Designing a minibinder against a bacterial COQ10 START domain

How can a small protein cover a surface that mixes greasy side chains with polar groups? Burying the first is generally favorable, while burying the second costs hydrogen bonds to water that need replacing. This site on a bacterial coenzyme Q-binding protein COQ10 START domain-containing protein presents both, across helices, strands and loops.

Target sequence: MKLYRLERSQPLPISVELAWSFFSDPRNLSEITPPGLGLRVTSDLPDRMHEGMIISYRLHPLFGVRLSWVTEITHVDEPTAFVDEQRFGPYRFWHHLHTFTSVDEGVEVRDLVSYGLPFGPVGRVCHGALVRSNLDRIFDFRGKILEDRFGRSGPAQDERR

Starting binder, 77 residues: GNEGYYKSPFDFLAHMFNKLAALYGIPVDIYRDKDTGKYVFYFRDEDKIYEFSDVLEMAKKMSKRLQEKIDEKLRNQ

Structure prediction before any mutation:
Amino acid sequence: MKLYRLERSQPLPISVELAWSFFSDPRNLSEITPPGLGLRVTSDLPDRMHEGMIISYRLHPLFGVRLSWVTEITHVDEPTAFVDEQRFGPYRFWHHLHTFTSVDEGVEVRDLVSYGLPFGPVGRVCHGALVRSNLDRIFDFRGKILEDRFGRSGPAQDERR
Amino acid sequence: GNEGYYKSPFDFLAHMFNKLAALYGIPVDIYRDKDTGKYVFYFRDEDKIYEFSDVLEMAKKMSKRLQEKIDEKLRNQ
Repeated sequence: MKLYRLERSQPLPISVELAWSFFSDPRNLSEITPPGLGLRVTSDLPDRMHEGMIISYRLHPLFGVRLSWVTEITHVDEPTAFVDEQRFGPYRFWHHLHTFTSVDEGVEVRDLVSYGLPFGPVGRVCHGALVRSNLDRIFDFRGKILEDRFGRSGPAQDERR
Repeated sequence: GNEGYYKSPFDFLAHMFNKLAALYGIPVDIYRDKDTGKYVFYFRDEDKIYEFSDVLEMAKKMSKRLQEKIDEKLRNQ
């Protein structure tokens, strides 16, 4: 199985603890997901994230078919990291490491996604044009919403020079 | 795993096409014609139908066409 990798890093001017409380709560996922996907969490959720936690959700795209996704939280190192892995969903393989690293002006939020596609040659043909584009658009939107919600750090100061 | 999540390679492609089209607001209908067995894309915004007998050919050509429509959308924003 060919494994692909997507990595994003974004500094935010907030504490590691605030980042943890926001990102570790699946109820916040829809705010940072493009609204055209119609994301809704459908499982009961505990008050705090823990290893073994199961999250189910559905995507109701405006023009597309309904999709279901079941995720397990397989690793929790509060407040610095957690891992979600697909148990049933659109990918043949999905592993998403979230990390939150304290830096001078806030927190560095890092996403490392390792994913695999079904159907061999069909999966490989559509990766670059469809699947990577889907993921890039989703994470670009996520980054913009996070800036709108929490503010910018670093880059705005560099632009004054 | 996703064993049993998709019924066919076409079902997987239709899912990925629909997801990307939705992200850019491109109205498309994607289905398999029950009378001919062909794979069909209908772009409602251009009133144009594309048909294929081979799923890999469909994947290649419709990926290109959808990317062209996305580029047009981004130019017009």

All structures and binding effects here come from computation rather than experiment. Each step makes one or more substitutions in the incumbent, the best design so far, and only an improvement is carried forward. Target residues are always identified as such; all others belong to the binder.

1. Are M16E and A59G together likely to hurt the interaction? Yes, they are predicted to weaken it. M16, in the first helix, lies against target L130 and V131, and its backbone hydrogen-bonds to target N134. A59, in the second helix, only grazes target V125. The variant cannot be placed reliably. A charge among nonpolar side chains is a plausible cause, but glycine may also destabilize its helix.

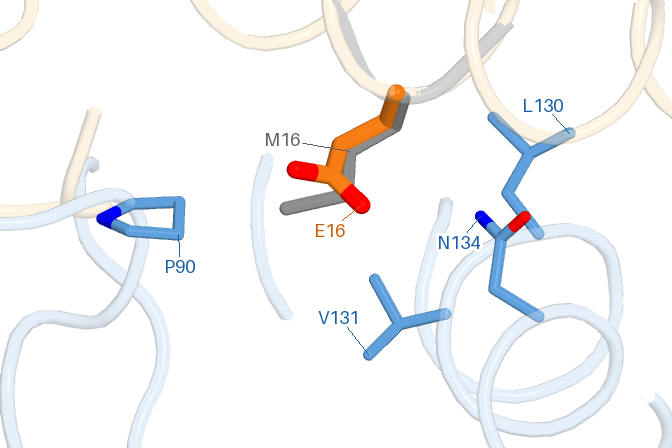
M16E laid onto the earlier pose near target P90, L130, V131 and N134, with the old side chain gray, the new one orange and target residues blue. These views use one predicted model apiece and draw its polar contacts as dashes; a bond that most other predictions lack is treated as absent in the text.

2. Is the binder worse than the incumbent after S8E? Yes, it is predicted to bind far worse. S8 sits in the loop before the first helix and just brushes target F119, and the variant has no dependable binding pose. So slight a contact does not explain so large a loss.

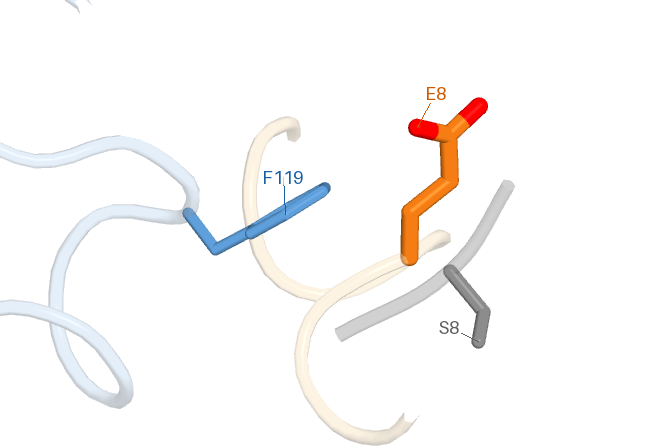
S8E laid onto the earlier pose, beside target F119.

3. What is the expected affinity change for E3L? None to speak of. This loop position trades a glancing contact with target F88 for one with target R92, while N2 stops resting against target Y91 and R92. Leucine probably buries too little surface here to help.

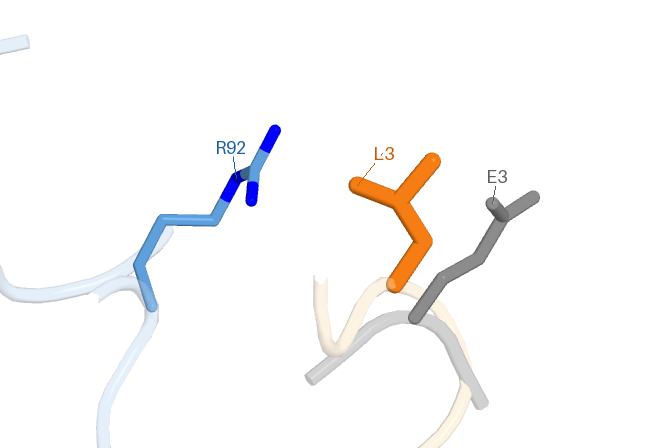
E3L beside target R92.

4. Is N18E likely to hurt the interaction? No, predicted binding stays about the same. N18, in the first helix, skims target F63 and G64. Glutamate settles against target G64 and hydrogen-bonds to the backbone of target V65. Meanwhile Y6 loses its hydrogen bond to the target P90 backbone and its contact with target P118, so gains and losses may cancel.

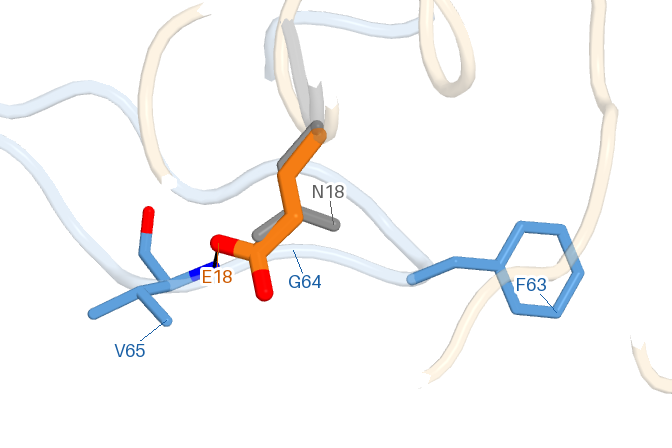
N18E with target F63, G64 and V65.

5. Does F17S make a worse binder than the incumbent? Yes, modelled binding is far worse. F17 extends from the first helix onto target L130, and with serine no reliable complex emerges. A small hydroxyl side chain presumably cannot replace the ring's nonpolar surface, whether that surface serves the interface alone or also supports the binder's fold.

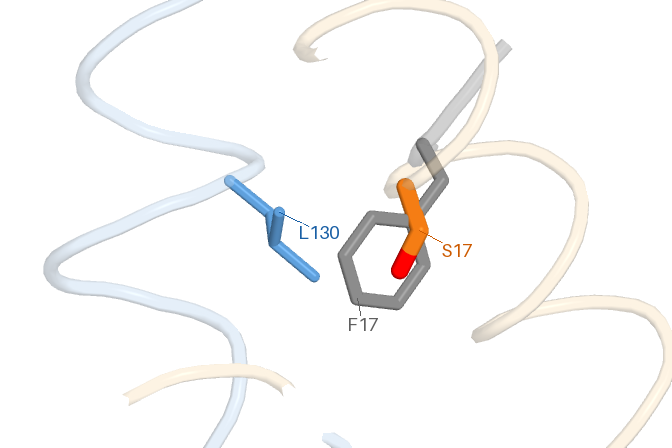
F17S beside target L130.

6. What affinity change is expected from M16Y with L23A? Essentially none. Tyrosine keeps methionine's contacts with target L130 and V131 and adds target C126, but the backbone hydrogen bond to target N134 goes, as does the bond from Y6 to target P90. Further along the helix, alanine gives up leucine's contacts with target P34, L37, N134, R137 and I138. Either L23 matters less than its reach suggests or tyrosine compensates.

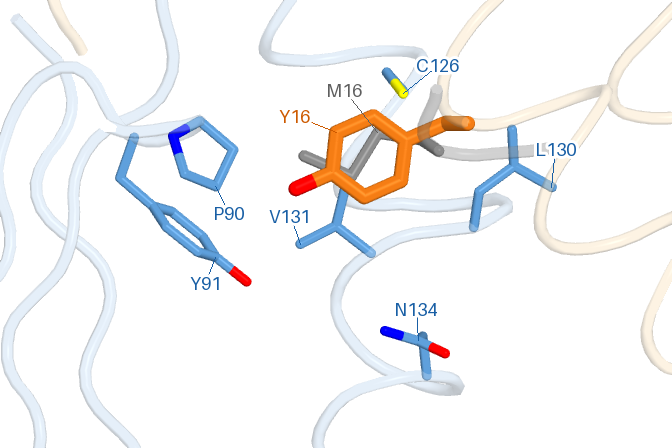
M16Y among target residues including C126, L130, V131 and N134.

7. Are L13F and F17R likely to hurt the interaction? Yes, the predicted loss is large. L13, in the first helix, meets target V122 and C126, while F17 covers target L130. The variant's position on the target is uncertain. Removing the ring at 17 could suffice, as in step 5, though crowding at 13 may contribute.

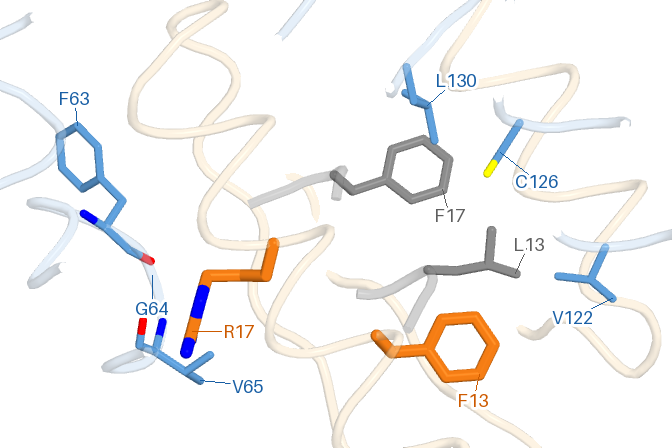
L13F and F17R laid onto the earlier pose, with target F63, G64, V65, V122, C126 and L130.

8. Is the binder worse after F12L? Yes, it is computed to bind less well. F12, in the first helix, nestles against target L117, P118, F119 and C126. Leucine no longer reaches target L117, and a new hydrogen bond from Y24 to target R137 does not make up the difference. Both side chains are hydrophobic, so size and shape appear to matter.

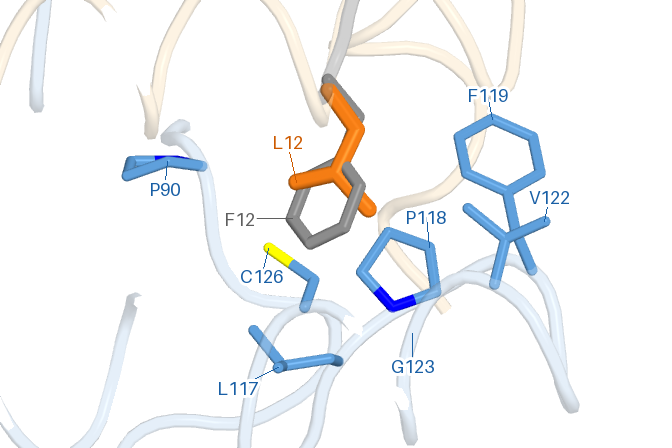
F12L among target residues including L117, P118, F119 and C126.

9. What is the expected affinity change for P9A? Nothing appreciable. At the start of the first helix, proline touches target F119 and V122. Alanine keeps only the former, and Y24 gains a hydrogen bond to target R137. The proline ring seems dispensable.

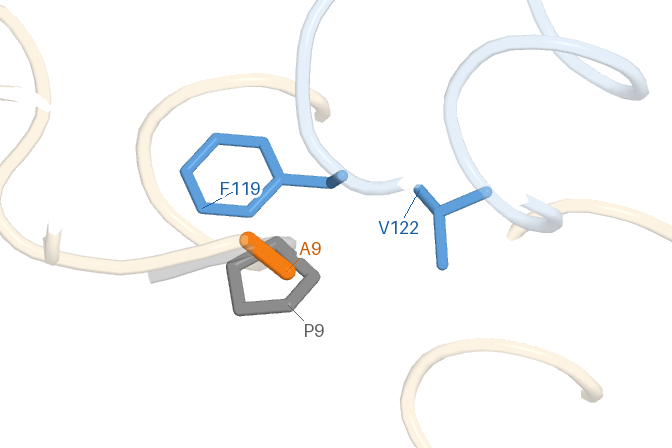
P9A with target F119 and V122.

10. Is L56V likely to hurt the interaction? No, it probably stays about the same in the model. L56 leans from the second helix onto target V122 and V125, which the shorter valine only just reaches. Close packing here apparently adds little.

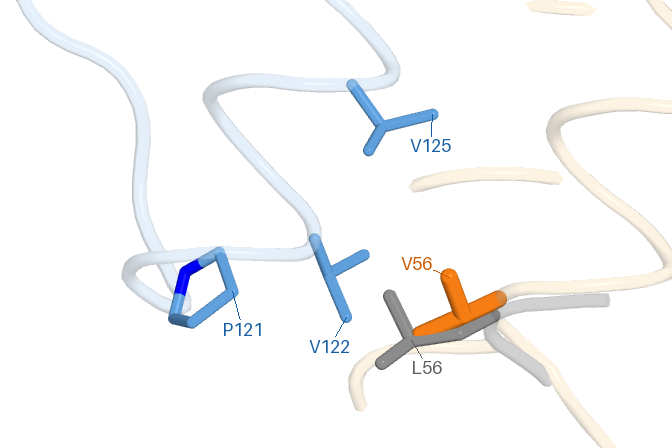
L56V with target P121, V122 and V125.

11. Do L13R and A59E make a worse binder than the incumbent? Yes, a far worse one by prediction. Charges replace both the leucine against target V122 and C126 and the alanine at the edge of target V125, and no trustworthy pose results. This nonpolar patch probably accommodates charge poorly, but neither substitution can be blamed alone.

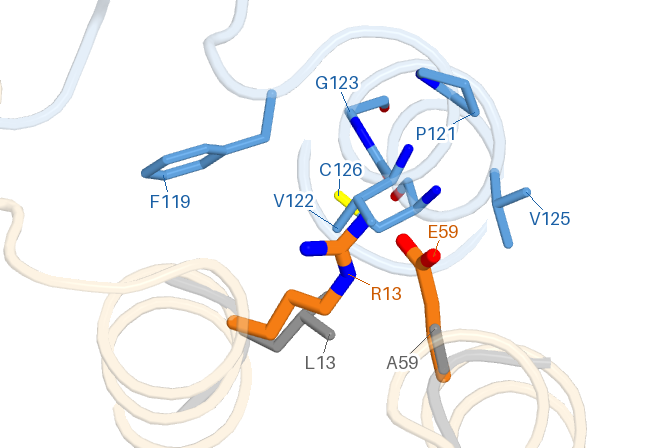
L13R and A59E laid onto the earlier pose, near target residues including V122, V125 and C126.

12. What affinity change is expected for I26T? An increase, so this variant becomes the incumbent. Neither side chain at this loop position keeps a lasting contact with the target. Elsewhere, the G1 backbone gains a hydrogen bond to target Q86. Threonine might alter how the loop sits, but the local contacts do not explain the gain.

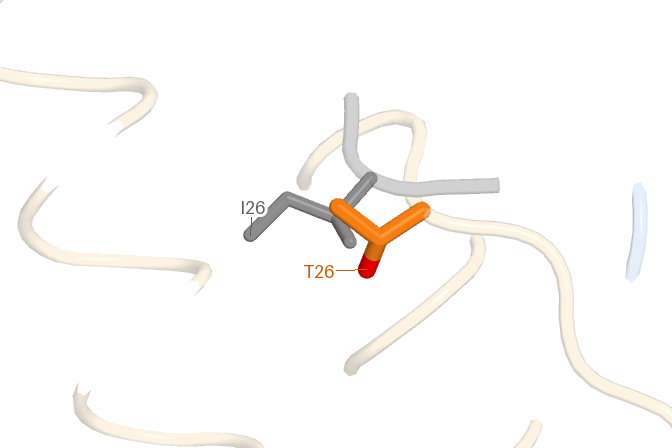
I26T, with no target residue close enough to be drawn.

13. Is Q67L likely to hurt the interaction? Yes, predicted binding weakens. Q67, in the second helix, lightly touches target A129 and S133. Leucine sits more firmly on target A129, and M16 gains contact with target C126, but G1 loses its bond to target Q86 and F12 its contact with target V122. A polar side chain may suit this spot better, or the distant shifts may be responsible.

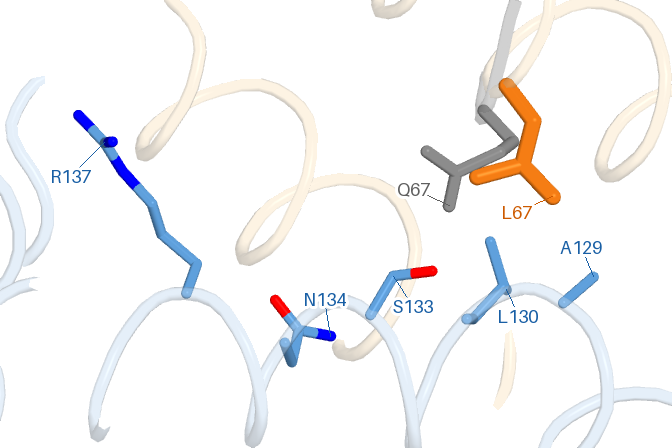
Q67L with target A129, L130, S133, N134 and R137.

14. Is the binder worse than the incumbent after K19M? No, it is predicted to bind better, and K19M is kept alongside I26T. Lysine, in the first helix, rests on target L37, whereas methionine lightly touches target L37, P61, L67 and N134. Q67 gains a hydrogen bond to the target A129 backbone, while Y6 loses its bond to target P90 and F12 its contact with target V122. The benefit may come from removing a charge from largely nonpolar surroundings.

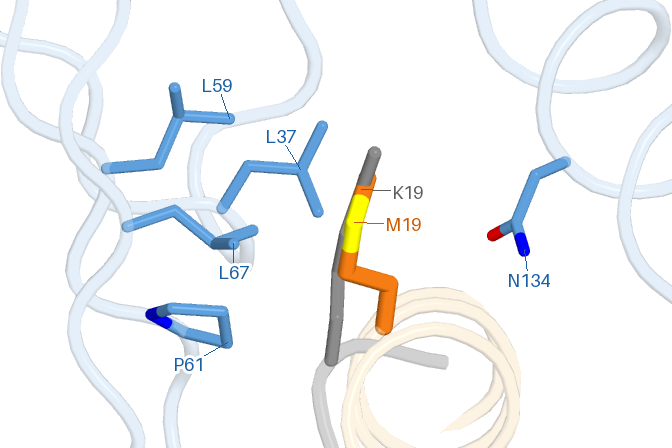
K19M with target L37, L59, P61, L67 and N134.

15. What is the expected affinity change for F12Y with Y24F? A large decrease. Position 12 keeps target P118 and F119 but loses target C126, while position 24, late in the same helix, still lies against target R137. At the amino terminus, G1 loses its bond to target Q86, and N2 moves its hydrogen bond from the backbone of target P90 to that of target Y91, against which it no longer packs. A hydroxyl in the nonpolar surroundings of position 12 is a reasonable suspect, but the hydroxyl removed at 24 may matter too.

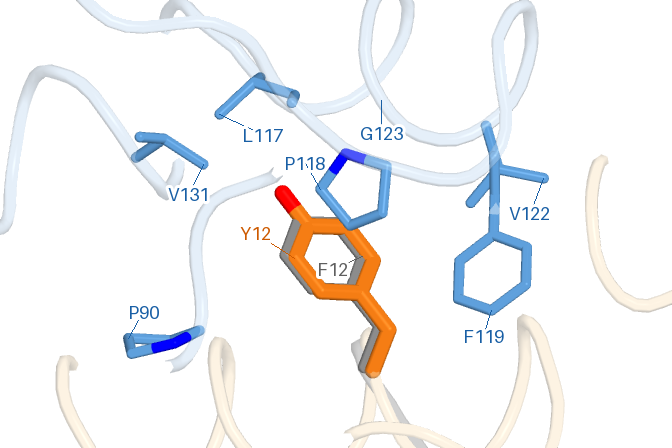
F12Y among target residues including L117, P118, F119 and V122.

16. Are S8E and P27A together likely to hurt the interaction? No, they are predicted to help, and both join the incumbent. These loop positions keep their contacts: 8 still grazes target F119, and 27 still lies against target F63. H15 gains a hydrogen bond to the target R66 backbone, perhaps because replacing proline lets the binder settle differently. S8E alone was strongly unfavorable in step 2, but I26T and K19M have arrived since, so the credit cannot be assigned to P27A alone.

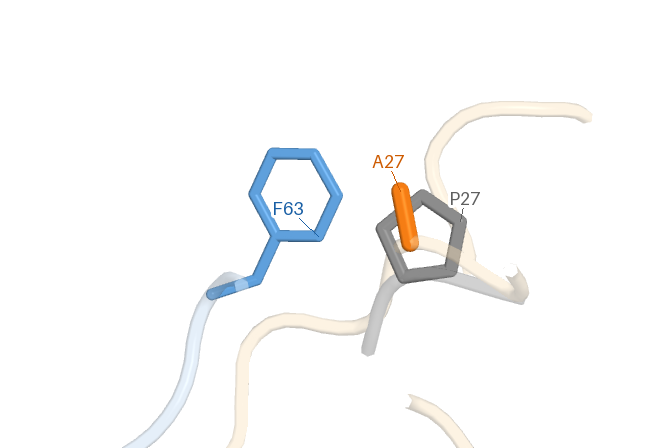
P27A beside target F63.

17. Does L20S make a worse binder than the incumbent? No, modelled binding is about the same. L20, in the first helix, contacts target L130, S133 and N134, and its backbone hydrogen-bonds to the last of these. Serine only skims target L130 and N134. The H15 bond to target R66 goes, as do the contacts of A22 with target L62 and A27 with target F63. New hydrogen bonds, from the L23 backbone to target R137 and from Y24 to the target S133 backbone, may compensate.

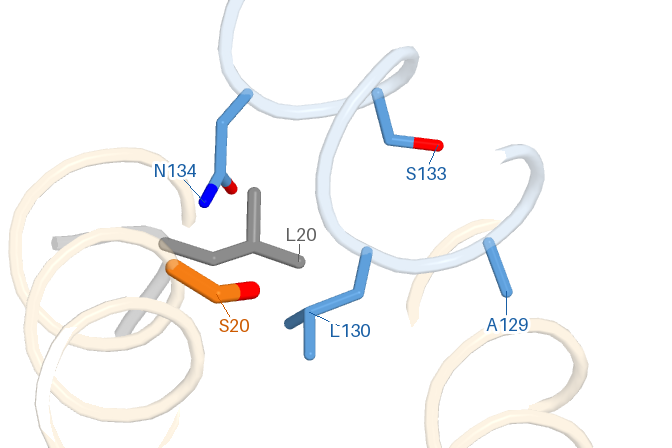
L20S with target A129, L130, S133 and N134.

18. What affinity change is expected for L20Q? Little or none. Glutamine retains leucine's packing against target L130 and N134, and hydrogen-bonds to target N134 and the target A129 backbone. Y5 gains contact with target L67, but Q67 loses its own bond to target A129, H15 its bond to target R66, and A22 its contact with target L62. The new interactions seem merely to replace old ones.

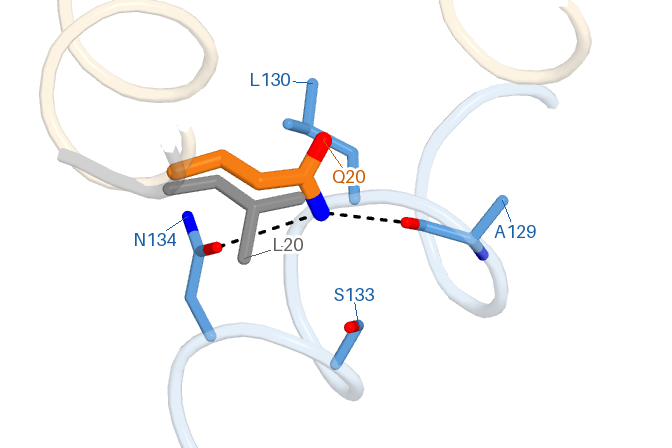
L20Q with target A129, L130, S133 and N134.

19. Is A22F likely to hurt the interaction? No, predicted binding is about unchanged. Alanine, in the first helix, meets target P61 and L62, whereas the ring lies on target G36 and L37. Y5, N18 and M19 gain contacts with target L67, V65 and N134 respectively, while A27 leaves target F63. The extra bulk appears to redistribute the packing without improving it.

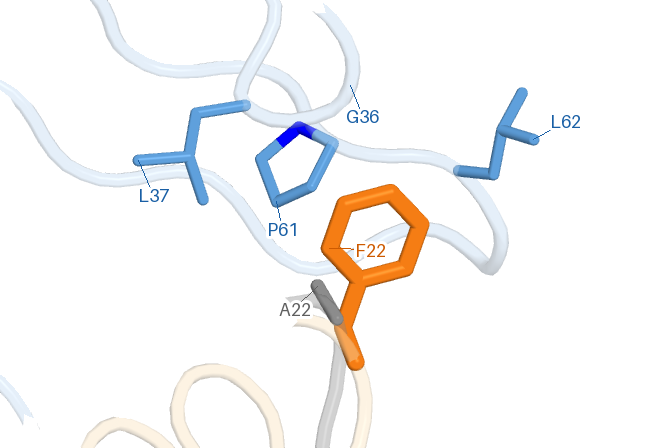
A22F with target G36, L37, P61 and L62.

The best design carries S8E, K19M, I26T and P27A. It is predicted to bind far better than the start, and its interface is modelled with confidence.

Final sequence: GNEGYYKEPFDFLAHMFNMLAALYGTAVDIYRDKDTGKYVFYFRDEDKIYEFSDVLEMAKKMSKRLQEKIDEKLRNQ

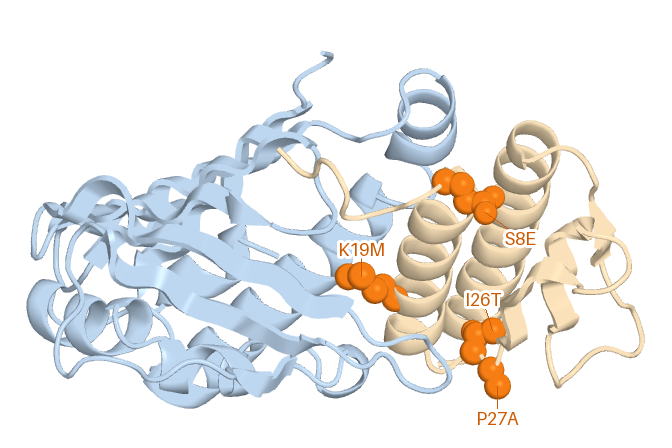
The whole final complex, with the target pale blue, the binder pale orange and the side chains that differ from the start as orange spheres.

The predictions favor a helix that presents a hydrophobic face to target P118, F119, V122, C126, L130 and V131. Phenylalanine at binder positions 12 and 17 has the clearest support, since a single substitution at either weakens predicted binding. Leucine at 13 and a large uncharged residue at 16, methionine or tyrosine, also appear suitable, though that evidence comes from paired substitutions. At 19, near target L37 and L67, methionine is favored over lysine.

Around this face, N2, Y5, H15 and Q67 hydrogen-bond to the target's backbone in the final model. Of these only Q67 is varied, and glutamine fares better than leucine. The loops favor threonine at 26 and, with T26 and M19 present, E8 together with A27. Positions 3, 9, 18, 20, 22 and 56 tolerate the replacements tried, without gain. The predictions argue against shrinking the key aromatic side chains, placing charges on the hydrophobic face, and assuming that an added contact means tighter binding.